# Swapping residues in a minibinder against a PIG-L family deacetylase

The starting design is a 74-residue minibinder built from a helix and several strands. It has no reliable modelled position on its target, a PIG-L family deacetylase from Paracoccaceae.

Target sequence: MRGNLLRSLQDARPATAEMLIGGRSSLVVVAPHPDDETLGCGATLSEASRIGLDCSVICVTDGSRSHPASRDWPAARLAEERRRELLAAVGRLAPGAEVHWLGHPDCAAPEGEDAARQIGALIPRDALVLGPWIQDPHIDHERTAQLLRLLGSERLDLRFLDYPIWGRFREDGEVPADIWTLLARDAEGVKRAALTLTAAA

Starting design: MKVEFEAEDLSEALNFAQYYLREALKTRKEFEVLVLDYNDGTTYSATIRIEDGYVIKSRKSDKGELRYKAVFYL

Here is the predicted structure of the unmutated complex.
């Protein structure tokens, strides 16, 4: 189905975190950059942690090209700042979750089977894996999505769901058939929150 | 608030827009972001609002072809 993903999300099935998790005991978020885990998966991470899942985040790149002013700083210093921000954000969203920092340069996410296996080595059996939507237009999002597709061909025990960041605003992509929105809770009550897409049948 | 900067490609422009999206969410402020690529005349712009998202537009200059376009709605 071609179209605008944002419009399709208005008709998407609401889901609780329990429904998306489907009885699995662990959740892994694979984030191309620091902050993608919050922007794409923050509500899902928070809900999974509240219900007692074993949560972890794998951050692929170091976010070192995130702002024009970053050109005035050594890349390693900016990357360390981004890592600290990631640890703090995950600590608030999912206390006790592990964070795996892969440290690839921003805009240079890895490709290929060896990189996919390195990511897979960090993922428990039977996990629910949230990864970027392959039609999300950033190069690191596309490459990370490709790594997870490679991994899925070898790890039939894993369930994969995709999340958009920039892709939610595409007008020229192919909209997935199975789309959910997460119902999340905050101090003001139940709200629709960060979206989890699926490529599953 | 309007911010202007140069970007070499779409991924860099999206990195910059994501930074200002994150700042808008943290500070509850609205940003208008303009990303300029003076090497080929491509201009990227985004308006980021805390509840509506953002719009990124591009146009080619009189001196060159538009290399790519991203359209985002609030």
């Amino acid at each position: 189905m071609r179209g605008n993903l944002l419009r399709s999300l208005q008709d998407a099935r609401p889901a609780t975190a329990e429904m998306l998790i489907g009885g699995r005991s662990s959740l892994v978020v694979v984030a191309p950059h620091p902050d993608d885990e919050t922007l794409g998966c923050g509500a899902t991470l928070s809900e999974a942690s509240r219900i007692g899942l074993d949560c972890s985040v794998i951050c692929v790149t170091d976010g070192s090209r995130s702002h024009p002013a970053s050109r005035d700083w050594p890349a390693a210093r900016l990357a360390e700042e981004r890592r600290r921000e990631l640890l703090a954000a995950v600590g608030r969203l999912a206390p006790g979750a592990e964070v795996h920092w892969l440290g690839h340069p921003d805009c240079a996410a890895p490709e290929g089977e060896d990189a996919a296996r390195q990511i897979g080595a960090l993922i428990p059996r039977d996990a629910l894996v949230l990864g970027p939507w392959i039609q999300d237009p950033h190069i690191d999002h596309e490459r990370t999505a490709q790594l997870l597709r490679l991994l899925g061909s070898e790890r039939l025990d894993l369930r994969f769901l995709d999340y958009p960041i920039w892709g939610r605003f595409r007008e020229d992509g192919e909209v997935p058939a199975d789309i959910w929105t997460l119902l999340a809770r905050d101090a003001e009550g139940v709200k629709r929150a960060a979206l989890t897409l699926t490529a599953a049948a | 608030m309007k911010v202007e900067f140069e970007a070499e490609d779409l991924s860099e422009a999206l990195n910059f827009a994501q930074y200002y999206l994150r700042e808008a969410l943290k500070t509850r402020k609205e940003f208008e972001v303009l990303v300029l690529d003076y090497n080929d005349g491509t201009t990227y712009s985004a308006t980021i609002r805390i509840e509506d998202g953002y719009v990124i537009k591009s146009r080619k200059s009189d001196k060159g072809e538009l290399r790519y376009k991203a359209v985002f709605y609030l």

Every structure and outcome here is a prediction, and none rests on binding measurements. Each round applies swaps to the working design, the best binder so far, and is compared with it.

## Round 1: Tyr54Met

Methionine replaces Tyr54 in the binder's fourth strand, whose contacts are unknown without a settled pose. The modelled interface neither improves nor deteriorates appreciably, and the swap is dropped. Met54 finds no lasting partner on the target.

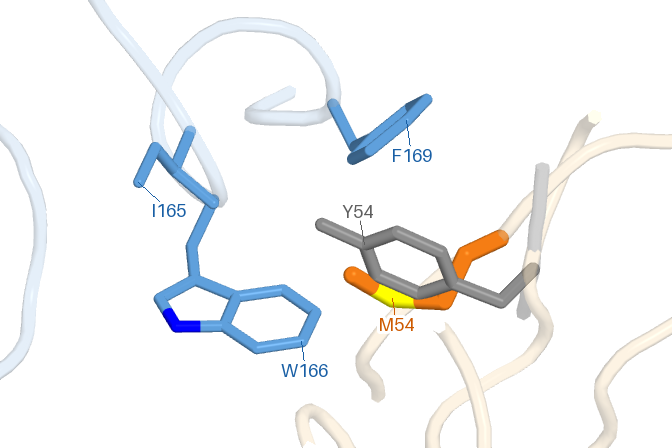
Tyr54Met near target Ile165, Trp166 and Phe169, with the old side chain gray, the new one orange and target residues blue. In every panel, a dashed line is a polar contact in that particular model; the text counts only contacts that most of the models share.

## Round 2: Phe16Gly, Ala17Arg and Tyr54Gln

Helix residues Phe16 and Ala17 change along with Tyr54, none having a defined contact. The modelled interface deteriorates, so the starting design stays. The pose remains uncertain and offers no explanation, although glycine generally destabilizes helices.

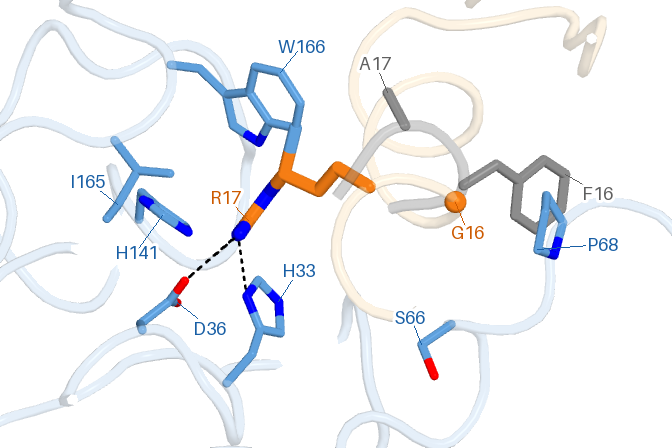
Phe16Gly and Ala17Arg, with target residues including Ser66, Pro68 and Trp166.

## Round 3: Ser11Asn and Ala70Trp

Ser11 lies in the binder's helix and Ala70 in its fifth strand, both without established partners. With these swaps the modelled interface improves, giving a new working design.

A pose emerges in which Asn11 rests against target His138 and Ile139 and hydrogen-bonds to the Ile139 backbone. Trp70 makes no consistent contact. The longer reach of the asparagine amide may anchor the helix, but the swaps are not tested separately.

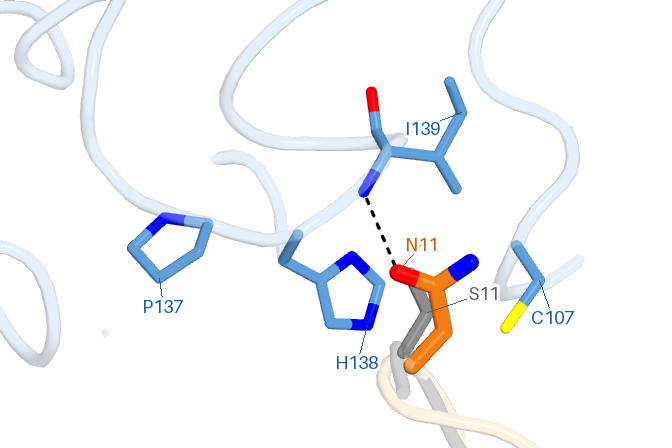
Ser11Asn beside target Cys107, Pro137, His138 and Ile139.

## Round 4: Glu6Phe

Glu6, in the binder's first strand, only grazes target Arg71. Phenylalanine leaves the modelled interface about level and is not kept. The pose shifts and Phe6 forms a backbone hydrogen bond with Arg71, an interaction that needs no aromatic ring.

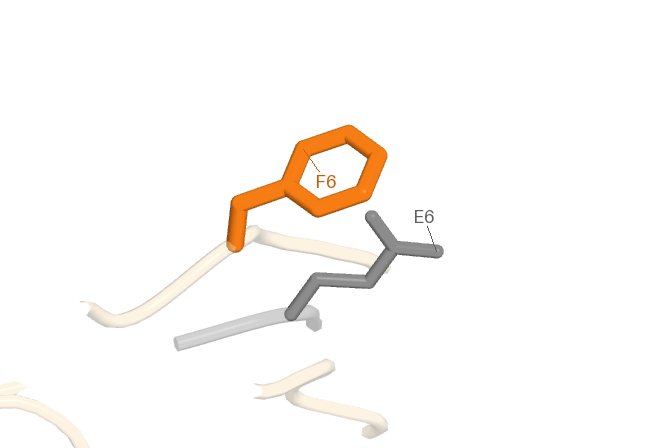
Glu6Phe, with no target residue close enough to draw.

## Round 5: Phe16Ile, Ala17Met and Tyr73Glu

In the helix, Phe16 lies against target Ser66, His67 and Pro68, and Ala17 against target Trp166. Loop residue Tyr73 has no regular partner. The modelled interface improves, and all three swaps carry forward.

In a shifted pose, Ile16 retains only Pro68, Met17 packs against Trp166, and Glu73 brushes target Ala194. Binder Arg22 loses its salt bridge to target Glu85. Flexible methionine may cover the tryptophan ring better than alanine, though its share of the gain is unknown.

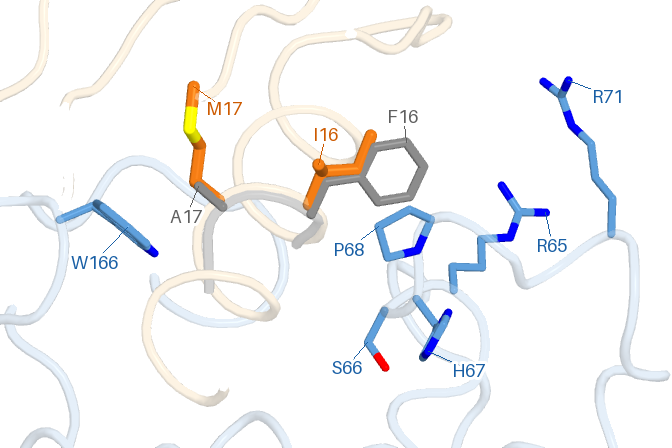
Phe16Ile and Ala17Met, with target Ser66, His67, Pro68 and Trp166 among the residues drawn.

## Round 6: Gln18Tyr and Trp70Asp

Helix residue Gln18 hydrogen-bonds to target Asp35, Asp36 and Trp166 and also packs against Leu39. Binder Trp70 lightly touches target Leu6 and Phe169. Under this pair the modelled interface deteriorates, and both swaps are discarded.

No dependable pose remains. Tyrosine may fit the glutamine's polar niche poorly, or aspartate may be unwelcome beside nonpolar target residues.

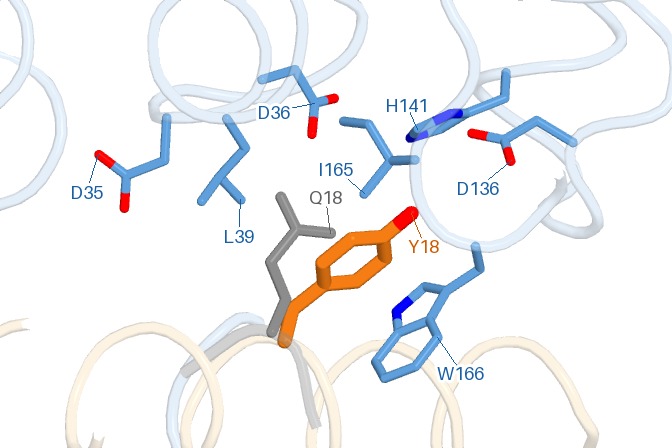
Gln18Tyr, with target residues including Asp35, Asp36, Leu39 and Trp166.

## Round 7: Leu14Asn and Arg67Lys

Leu14 of the helix nestles against target Pro137, His138 and Trp166, while Arg67 of the fifth strand just reaches target Glu171. The modelled interface deteriorates sharply, and the working design stands.

Again the binder has no settled position. Since lysine preserves the charge at a marginal contact, losing leucine's hydrophobic packing is the likelier cause.

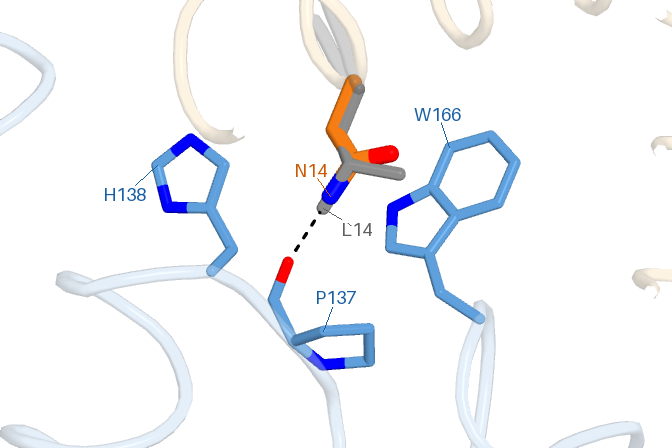
Leu14Asn beside target Pro137, His138 and Trp166.

## Round 8: Gln18Arg

This swap alone replaces the glutamine that bonds to target Asp35, Asp36 and Trp166. The modelled interface holds roughly steady, so Gln18 stays.

The pose moves, with Arg18 hydrogen-bonding to target His33, packing against His33 and Trp166, and forming a salt bridge with Asp106. Binder Arg22 regains target Glu85 and meets Arg82, while binder Tyr54 takes over from Phe72 against target Phe169. One polar network apparently substitutes for another.

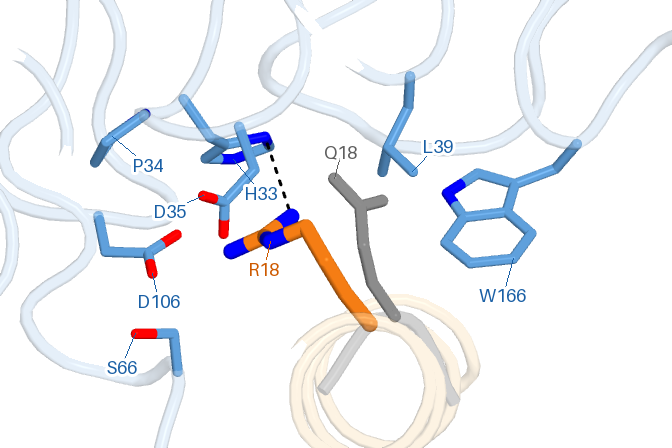
Gln18Arg, with target residues including His33, Asp35, Asp106 and Trp166.

## Round 9: Ser58Ala

Ser58, in the binder's fourth strand, has no persistent target contact. Alanine improves the modelled interface and joins the working design. It has no persistent contact either, so the contacts leave this gain unexplained.

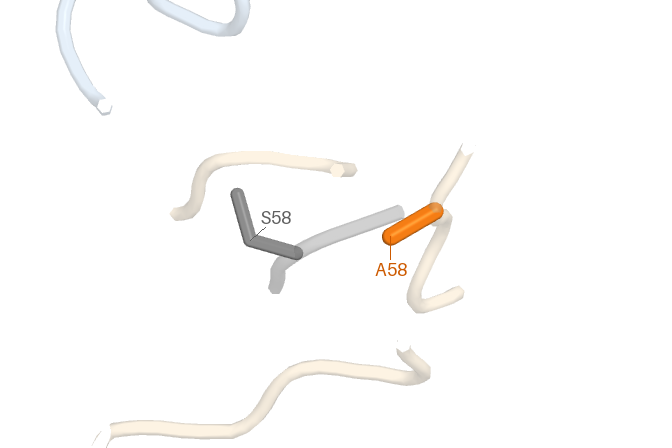
Ser58Ala, with the old binder laid onto the new pose and no target residue near enough to draw.

## Round 10: Gln18Arg and Tyr44Trp

Gln18 still bonds to target Asp35, Asp36 and Trp166, whereas Tyr44 in the third strand has no stable partner. Here the modelled interface deteriorates, and neither swap is retained.

Arg18 now hydrogen-bonds to target His33 and His141 and forms a salt bridge with Asp36, while Trp44 engages nothing consistently. The pose shifts, and binder Glu8 loses its salt bridge to target Arg65, which may contribute. The working design has changed since round 8, so Trp44 cannot simply be blamed.

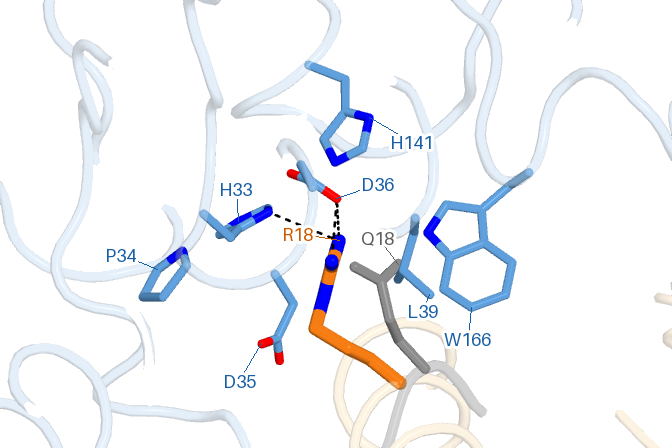
Gln18Arg, with target residues including His33, Asp36, His141 and Trp166.

## Round 11: Phe5Tyr and Tyr54Leu

Phe5 in the first strand leans on target Pro68, and binder Tyr54 lacks a steady contact. Together the swaps improve the modelled interface and are adopted.

Tyr5 covers target Pro68 and Ala69, while Leu54 has no firm partner. As the pose adjusts, binder Ala58 meets target Phe169, binder Leu66 meets target Glu171, and binder Tyr68 meets target Leu9. The benefit may come from this closer seating of the strands.

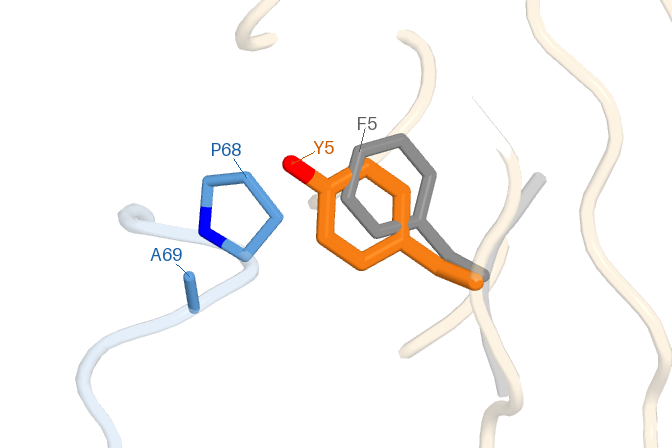
Phe5Tyr beside target Pro68 and Ala69.

## Round 12: Leu21Ala and Tyr68Ser

Helix residue Leu21 packs against target Trp166. Tyr68, in the fifth strand, contacts target Leu6, Leu9, Arg168 and Phe169, hydrogen-bonding to Arg168 and the Ala194 backbone. The modelled interface improves, and both swaps enter the working design.

Ala21 scarcely reaches Trp166, and Ser68 keeps only Leu6 and Phe169. However, binder Ile56 and Trp70 now pack against Trp166. Removing bulk may let the strands close around that ring.

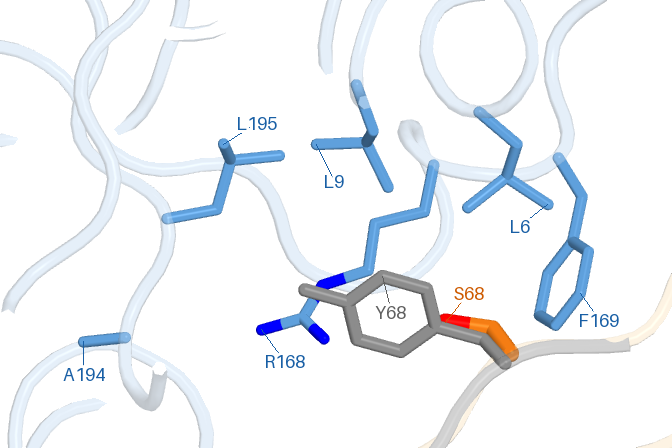
Tyr68Ser, with target residues including Leu6, Leu9, Arg168 and Phe169.

## Round 13: Gln18Leu and Lys26Tyr

Both swaps fall in the helix, where Gln18 bonds to target Asp35, Asp36 and Trp166 and Lys26 forms a salt bridge with target Glu85. The result is a modelled interface that deteriorates, so the pair is set aside.

Leu18 packs against target Leu39, Ile165 and Trp166 without hydrogen bonds, and Tyr26 bonds to target Arg92. Binder Glu12 gains salt bridges to target Arg65 and Arg71, but these apparently cannot offset abandoning the target's acidic residues.

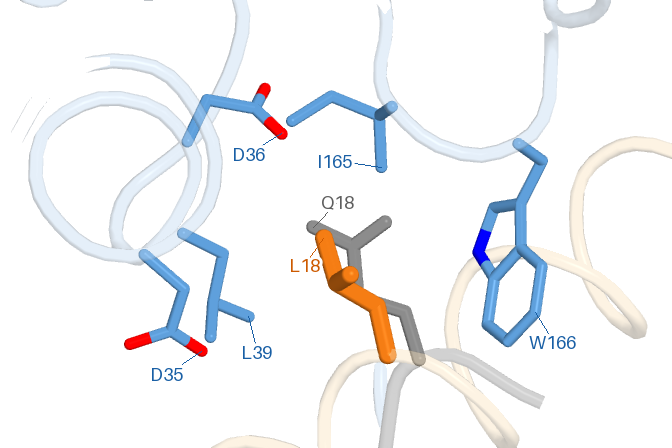
Gln18Leu among target Asp35, Asp36, Leu39, Ile165 and Trp166.

## Round 14: Gln18Trp

Tryptophan alone replaces Gln18, the partner of target Asp35, Asp36 and Trp166. The modelled interface deteriorates severely, and glutamine remains.

Trp18 lies against target Leu39, Ile165 and Trp166 but makes none of the former hydrogen bonds. Binder Leu66, Ser68 and Trp70 lose contacts with target Glu171, Leu6 and Trp166, respectively. The large ring probably leaves the aspartates unsatisfied and pushes the strands away.

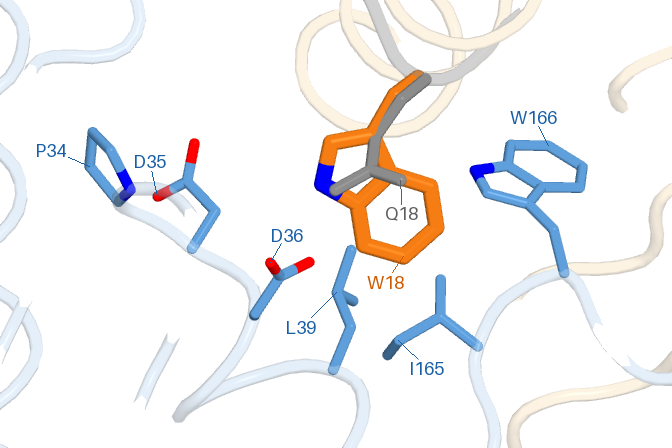
Gln18Trp, with target residues including Asp35, Asp36, Ile165 and Trp166.

## Round 15: Ala58Tyr

Ala58 in the fourth strand now touches target Phe169. With tyrosine, the modelled interface improves, and the swap is kept.

Tyr58 spans target Trp166 and Phe169. Binder Ala46 also reaches Trp166, although binder Ser68 lets go of target Leu6. An aromatic ring plausibly fills space here that alanine leaves open.

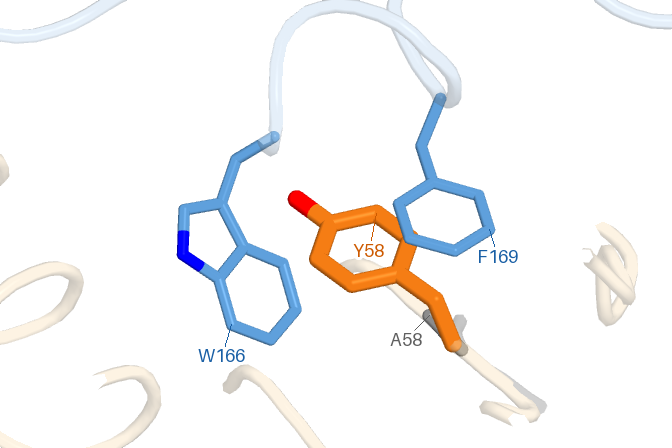
Ala58Tyr beside target Trp166 and Phe169.

## The resulting design

The round 15 design is the best overall. Its modelled interface improves greatly on the start and is predicted with confidence.

Final design: MKVEYEAEDLNEALNIMQYYAREALKTRKEFEVLVLDYNDGTTYSATIRIEDGLVIKYRKSDKGELRSKWVFEL

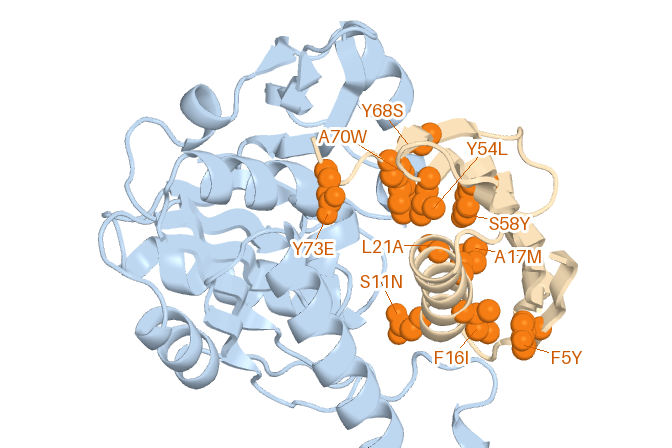
The final complex, with the target pale blue, the binder pale orange and side chains that differ from the start as orange spheres.

## What this target wants

The predictions favor hydrophobic and aromatic packing around target Trp166 and Phe169, supplied by binder Leu14, Met17, Ala46, Ile56, Tyr58, Leu66 and Trp70. Of these, only Tyr58 is supported by a swap made alone. Small residues at binder positions 21 and 68, tested together, appear to make room. At the edges, binder Tyr5, Tyr19 and Tyr20 cover target Pro68, while binder Phe72 and Leu74 lie against the target around Ala43.

The helix also needs polar partners in these models. Binder Gln18 bonds to target Asp35, Asp36 and Trp166, Asn11 to the target's Ile139 backbone, and Asn15 to target Asp106 and His138. Binder Glu8 pairs with target Arg65, and binder Arg22 and Lys26 with target Glu85.

The predictions argue against bulky or hydrophobic replacements at binder position 18, where arginine at best matches glutamine. Less certainly, because those swaps came in pairs, they also disfavor a polar residue at position 14 and an acidic one at position 70.